The starting design is a 66-residue minibinder that lays two helices against ketosteroid isomerase.

The target sequence: MSISVLENAKPHPARTASMKSIQAVESKDRESWLSMWHPDGIIEDPVGVSPLNPEGDGHQGIEKITAFYDNVIANSNTHFHIRESFACGNECANVGTITGKTEDGSVTRCELVMVYKVDDDGKVLSLRAFWEFDELINDIF

The starting binder: VSDETREERKARRLRVGLAILRMLMNMALSALEDAVKHGGPALRRARKQLDFVEQFGERILRALER

Structure prediction before any mutation:
């Protein structure tokens, strides 16, 4: 159920990158996930000023992308459920739900749009994830 | 289907909130380490990160008082 929409869609470099990224996150495959990135890549997750991006300028470059993995992804139990996927140019927008699960089985739920952009070699230039931190927290509290 | 009692819901909210707080604190630590290496401009980022940690901690406390 998780990413079958991506697997069944027409192949496209950005869609493929997004699928590999999701798989690496879910399996906690740090080396595969880091290897996907262009060294000048940027993560905006979420886009704009938020507790995960205090200045709103993203996580620019491989050093900050690595820190994002180690601080956010590595300590999460995150699963993706993609409902729609739209590939245009060198980008792919995926619409879906991220769920997080704590050790006691508690679940968080986040609705979002994720946009991946790739270079001519299929390396990820940018991830822009659109979700609302305050809405996630309001659903918890 | 939610069979969760009020007390079970409070416990769940606390556990999830603390997991998020831990993540934000680790990010703040990374920002401080960067500031030690690079000085000046990196200190502003670290301070903003710490402000978010404090704000999120207050949200947890307020949610638990209700």
């Amino acid at each position: 159920m998780s990413i079958s929409v991506l697997e069944n869609a027409k192949p496209h470099p950005a869609r493929t990158a997004s699928m590999k990224s999701i798989q690496a996150v879910e399996s906690k495959d740090r080396e595969s996930w880091l290897s996907m990135w262009h060294p000048d890549g940027i993560i905006e997750d979420p886009v704009g000023v938020s507790p995960l991006n205090p200045e709103g300028d993203g996580h620019q470059g491989i050093e900050k992308i690595t820190a994002f993995y180690d601080n956010v992804i590595a300590n999460s139990n995150t699963h993706f459920h993609i409902r729609e996927s739209f590939a245009c140019g060198n980008e792919c927008a995926n619409v879906g739900t991220i769920t997080g699960k704590t050790e006691d089985g508690s679940v968080t739920r986040c609705e979002l749009v994720m946009v991946y952009k790739v270079d001519d070699d299929g390396k990820v230039l940018s991830l822009r994830a659109f979700w609302e931190f305050d809405e996630l927290i309001n659903d918890i509290f | 289907v939610s069979d969760e009692t009020r007390e079970e819901r409070k416990a769940r909210r606390l556990r999830v909130g603390l997991a998020i707080l831990r993540m934000l604190m680790n990010m703040a630590l990374s920002a401080l380490e960067d500031a030690v290496k690079h000085g000046g401009p990196a200190l502003r980022r670290a301070r903003k990160q710490l402000d978010f940690v404090e704000q999120f901690g207050e949200r947890i406390l307020r949610a638990l008082e209700r």

Helix 1 runs from the target's Asp104, Ser106 and Thr108 to its Asn71 and Val72. Helix 2 covers the target's Ser50–Glu55 loop and reaches its C-terminal Phe133, Ile137 and Phe141. Every structure here, and every gain, loss or tie, is a computational estimate rather than a measurement.

We begin with F52D/F56P/A63E on helix 2. The binder's Phe52 rests on target Ser50, Pro51 and Pro54, Phe56 on target Phe133, Ile137 and Phe141, and Ala63 on that same Phe141. The variant is far less likely to bind, by the model. No reliable pose emerges, probably because charges meet greasy surfaces while proline disrupts the helix.

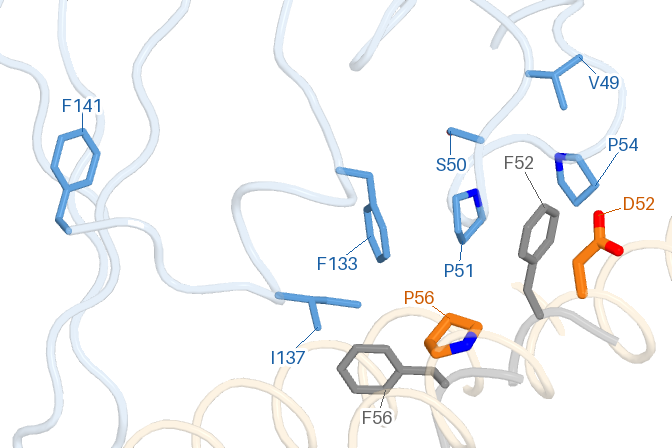
F56P and F52D near target Pro51, Pro54 and Phe141, with old side chains gray, new ones orange and target residues blue. Here and below, any dashes link polar atoms that lie close in one sampled model; the text follows the consensus of the predictions, so the two can differ.

Next, V16Q/M23I changes helix 1, where Val16 touches target Thr108 and Ile140, and Met23 touches target Leu52 and Val72. The pair is predicted to be neutral and is set aside. Gln16 adds a hydrogen bond to target Ser106 while Ile23 loses target Leu52, so the effects may cancel.

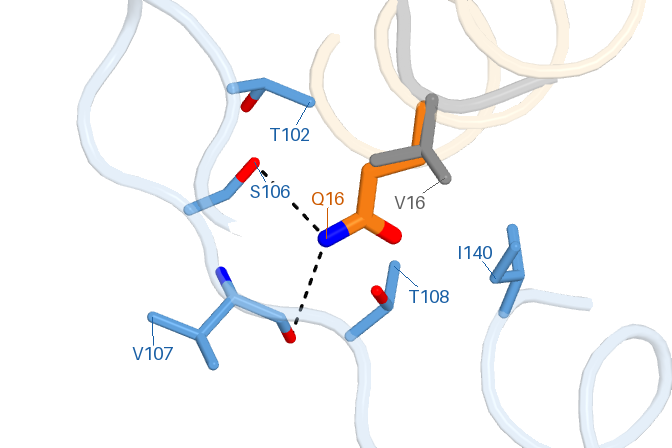
V16Q beside target Ser106, Thr108 and Ile140.

K48Y/F56N/R59W replaces Lys48, which lies against target Glu55, the hydrophobic Phe56, and Arg59, which engages target Asp134, Ile137 and Asn138. It underperforms badly in silico. The model cannot place it with confidence; polar asparagine on a hydrophobic patch is one plausible cause.

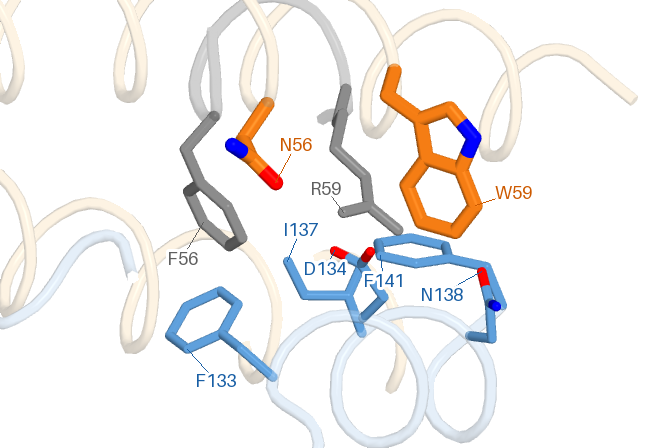
R59W and F56N by target Phe133, Asp134, Ile137 and Phe141.

In M27L/F52Y, the outgoing Met27 contacts target Leu52, Asn71 and Val72, and Phe52 covers the target's loop prolines. This step is expected to enhance affinity and becomes the working design. Both new residues keep the same partners, and Arg59 loses its salt bridge to target Asp134, so the contacts do not explain the gain. Leucine, being less flexible, may cost less to fix in place.

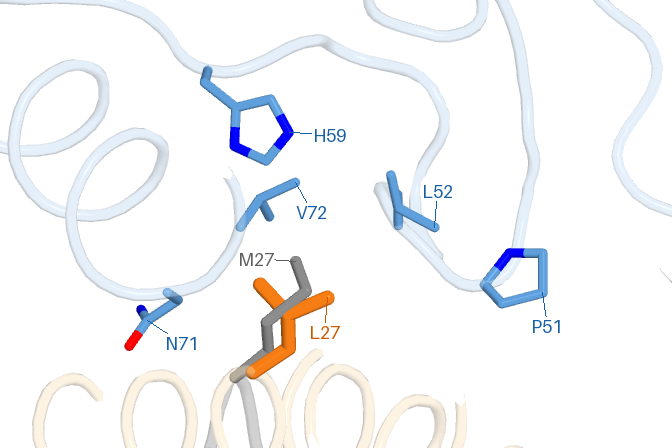
M27L among target Leu52, Asn71 and Val72.

M23R/L24A/I60V alters three hydrophobic contacts: Met23 with target Leu52 and Val72, Leu24 with target Pro51, and Ile60 with target Phe141. The prediction is strongly deleterious. No dependable pose remains, perhaps because a charge enters a nonpolar site as two other side chains shrink.

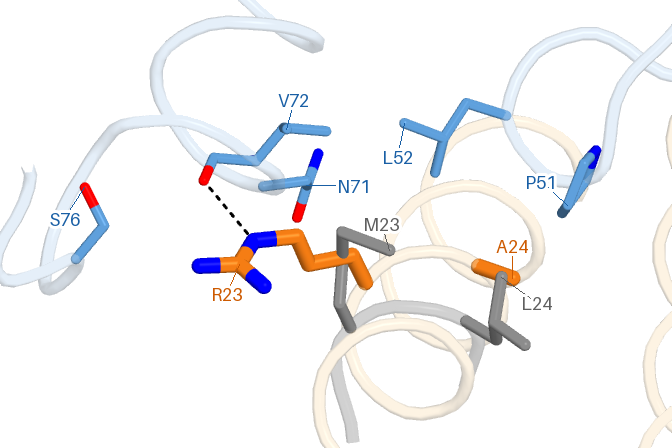
M23R and L24A near target Pro51, Leu52 and Val72.

M23I/K37E/R66E revisits Met23, along with Lys37, salt-bridged to target Glu63, and Arg66, which has no lasting contact. The variant underperforms in silico. Ile23 keeps only target Val72, and Glu37 now sits near target Glu63, where repulsion may contribute.

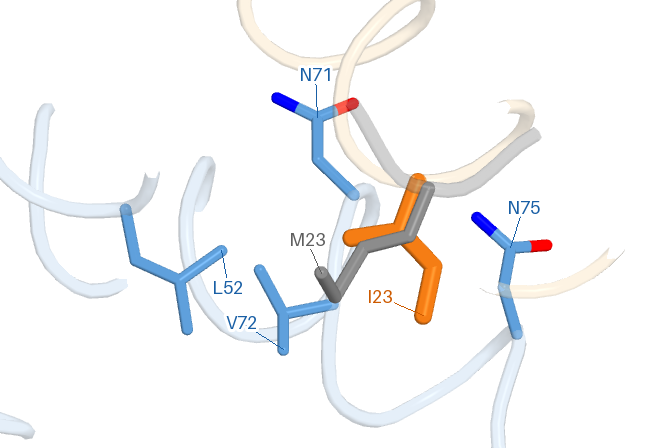
M23I beside target Leu52 and Val72.

Now take R15L/L27I/Q49N. Arg15 forms a salt bridge with target Asp104, Leu27 sits against target Leu52, Asn71 and Val72, and Gln49 hydrogen-bonds to the backbone of target Pro51. These mutations are expected to reduce affinity. The salt bridge, position 27's contact with target Asn71 and the backbone bond all vanish, and any of them could matter.

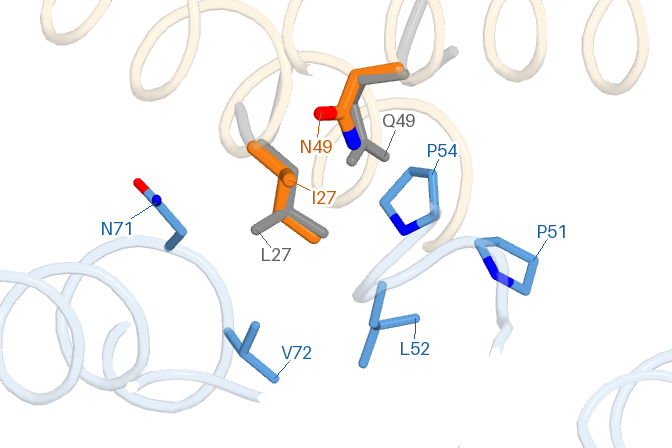
L27I and Q49N near target Pro51, Leu52 and Asn71.

V16Q/R45T/R59L takes out Val16 from beside target Thr108 and Ile140, Arg45 from near target Glu55 and Lys64, and Arg59 from target Ile137 and Phe141. The combination is predicted to be beneficial, and we carry it forward. Gln16 hydrogen-bonds to target Ser106, Thr45 hydrogen-bonds to target Glu55, and Leu59 leans on target Phe141. The new bonds and the removal of a like charge near target Lys64 may all help.

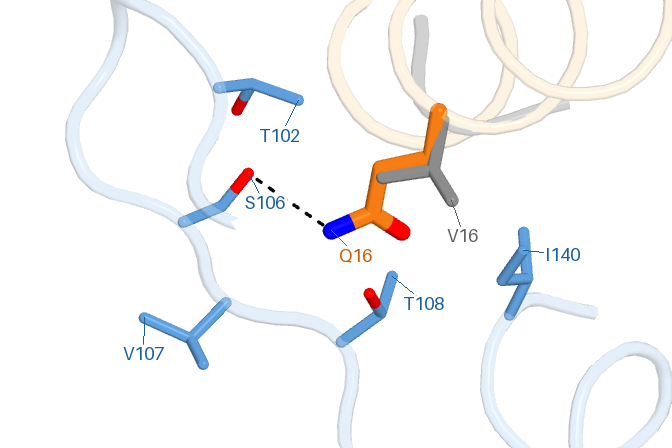
V16Q with target Ser106, Thr108 and Ile140.

M23I/G57A/R62A again takes Met23 off target Leu52 and Val72, and changes Gly57 and Arg62, neither in steady contact. It is more likely to bind, by the model, and becomes the working design. Ile23 holds only target Val72, but Arg13 gains a bond to the backbone of target Phe141 and Leu59 reaches target Ile137. Since M23I has also appeared in neutral and deleterious steps, the alanines may be contributing, perhaps by steadying helix 2.

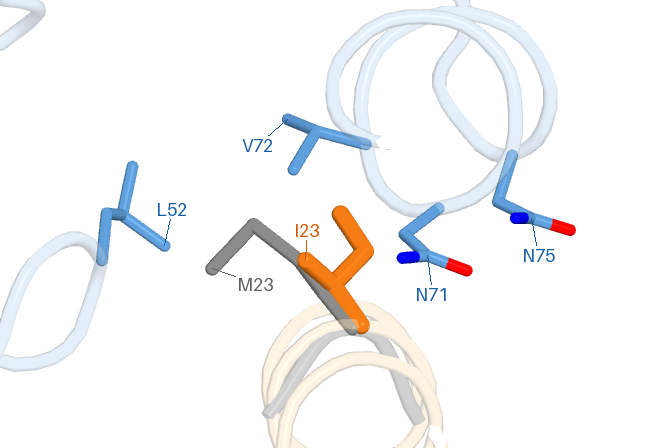
M23I near target Leu52, Asn71 and Val72.

I23M/K37E/Y52F restores two starting residues and reverses a charge. Ile23 touches target Val72, Lys37 now has no steady partner, and Tyr52 covers target Ser50, Pro51 and Pro54. The result is predicted to be deleterious. Met23 regains target Leu52 and Phe52 keeps the loop, but Arg13 loses a backbone bond and Leu59 loses its packing, suggesting a subtle shift in seating.

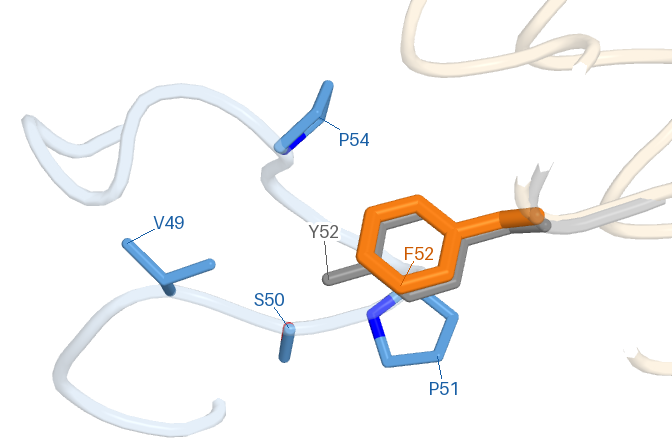
Y52F over target Ser50, Pro51 and Pro54.

With L43I/D51R/F56M, only Phe56 starts in steady contact, against target Phe133 and Phe141. Predicted affinity is about unchanged, and the working design stays. Met56 lies on target Ile137 and Phe141, so a flexible hydrophobic residue apparently can stand in for the ring.

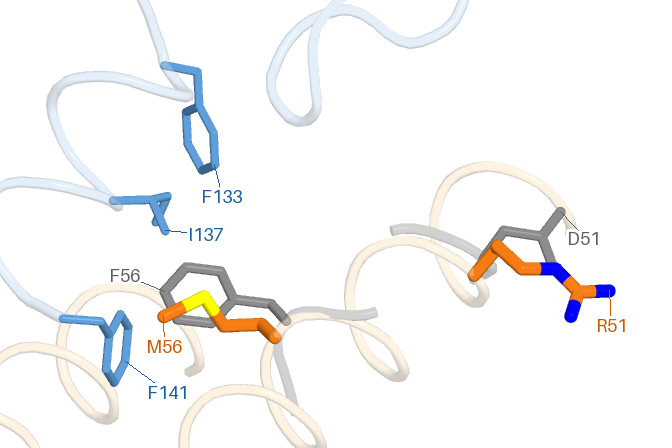
F56M and D51R, with target Phe133, Ile137 and Phe141.

L27E/K48N/R66F changes Leu27 at target Leu52, Asn71 and Val72, Lys48, now salt-bridged to target Glu55, and the contact-free Arg66. The step is expected to reduce affinity sharply. Glu27 hydrogen-bonds to target Asn71 but gives up the hydrophobic packing, and Asn48 trades the salt bridge for a hydrogen bond. Those bonds probably cannot repay the losses.

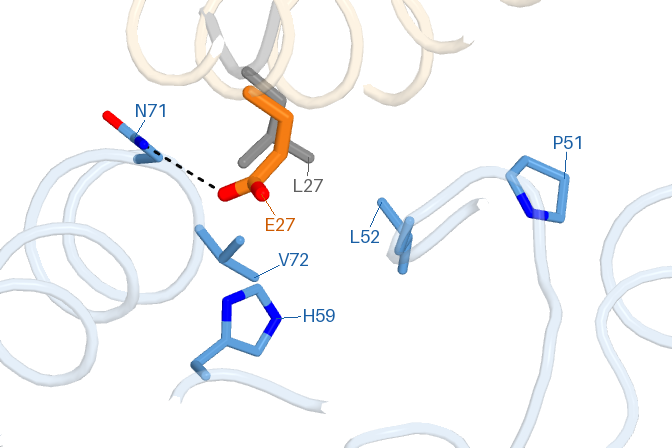
L27E facing target Leu52, Asn71 and Val72.

In G17M/I20V/L27V, Gly17 only grazes target Ile140 and Phe141, Ile20 rests on target Leu136, and Leu27 fills its usual site. This variant is much less likely to bind, by the model. Met17 presses on target Ile140 and Phe141, but both valines scarcely reach the target, and Arg13 and Gln16 each lose a hydrogen bond. Added bulk beside shortened side chains may unseat helix 1.

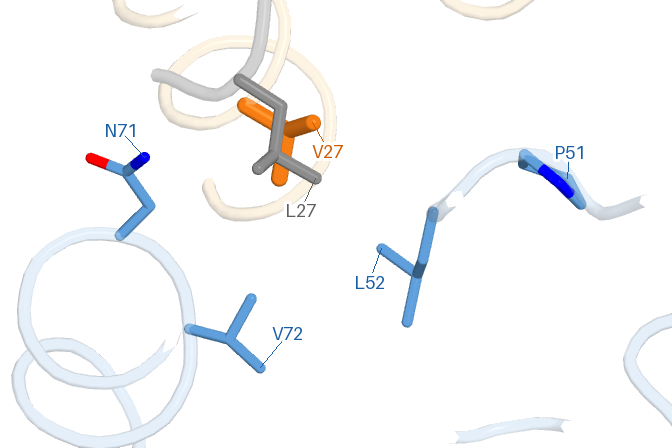
L27V by target Leu52, Asn71 and Val72.

I23S/L27I/Y52F alters both binder residues that touch target Val72, plus Tyr52 on the target's loop. In silico, it underperforms by a wide margin. No credible pose is found. L27I and Y52F each appeared in milder losses, which casts suspicion on the small, polar Ser23, though the combination could be responsible.

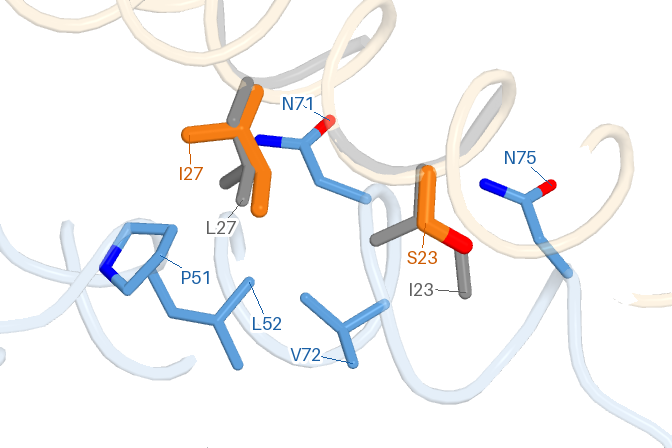
L27I and I23S around target Leu52, Asn71 and Val72.

L29E/F56M/A63V involves Leu29, with no steady contact, Phe56 on target Phe133 and Phe141, and Ala63 on target Phe141. The predicted effect is neutral, so nothing is kept. Met56 touches target Phe133, Ile137 and Phe141, and Val63 retains its partner, which again suggests this patch accepts varied hydrophobic shapes.

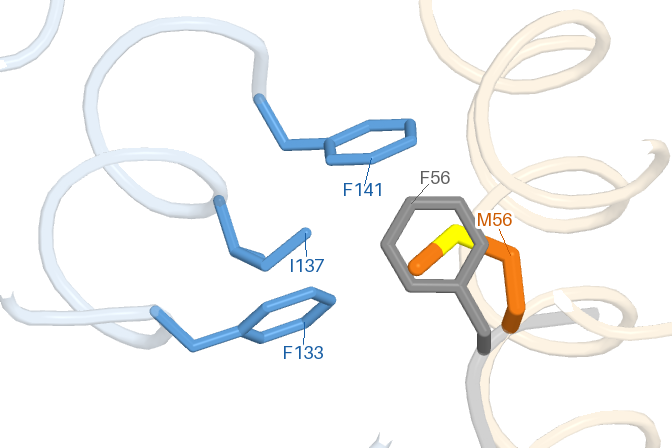
F56M against target Phe133, Ile137 and Phe141.

Q16I/T45E/A63V replaces Gln16 and Thr45, hydrogen-bonded to target Ser106 and Glu55 respectively, and Ala63 on target Phe141. A large drop in affinity is expected. Ile16 still packs but cannot make the side-chain bond, and Glu45 hardly touches the loop, perhaps repelled by target Glu55. Val63 was tolerated before, so the other two mutations are likelier causes.

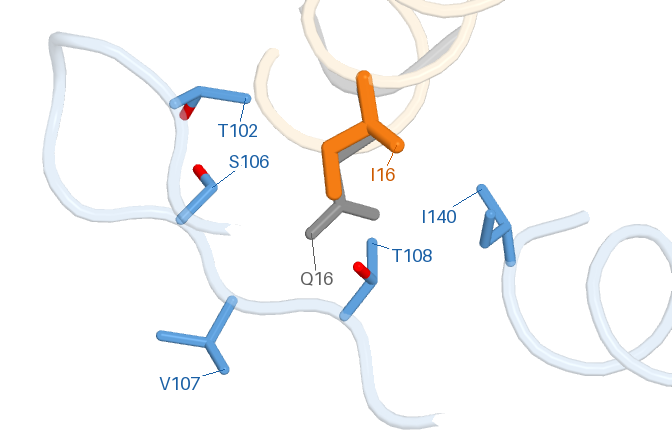
Q16I beside target Ser106, Thr108 and Ile140.

The best design overall carries V16Q/M23I/M27L/R45T/F52Y/G57A/R59L/R62A. It far outperforms the start in silico, with a confidently predicted interface.

Its sequence: VSDETREERKARRLRQGLAILRILMNLALSALEDAVKHGGPALRTARKQLDYVEQFAELILAALER

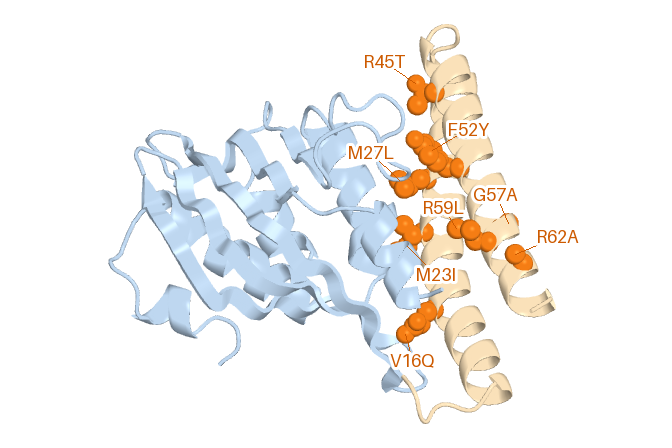
The final complex, with the target pale blue, the binder pale orange and side chains that differ from the start as orange spheres.

So what does this target want? The predictions favor a hydrophobic center on helix 1: Ile20 on target Leu136, Ile23 on target Val72, Leu24 on target Pro51, and Leu27 reaching target Leu52, Asn71 and Val72. On helix 2, they favor an aromatic residue at 52, tyrosine in the best design, over the target's prolines, and nonpolar residues at 56, 59, 60 and 63 around target Phe141, with phenylalanine or methionine serving at 56.

Around that center, they favor matched polar partners: Arg12 and Arg13 for the target's C-terminal backbone, Arg15 for its Asp104, Gln16 for its Ser106, Ser30 for its Asn71, Gln49 for its Pro51 backbone, and Thr45 and Lys48 for its Glu55.

Most mutations came in groups, so individual credit is uncertain. Still, the predictions argue against charged or small polar residues on the hydrophobic patches, proline within helix 2, shorter or beta-branched replacements for the binder's Leu27, and acidic side chains near target Glu55 or Glu63.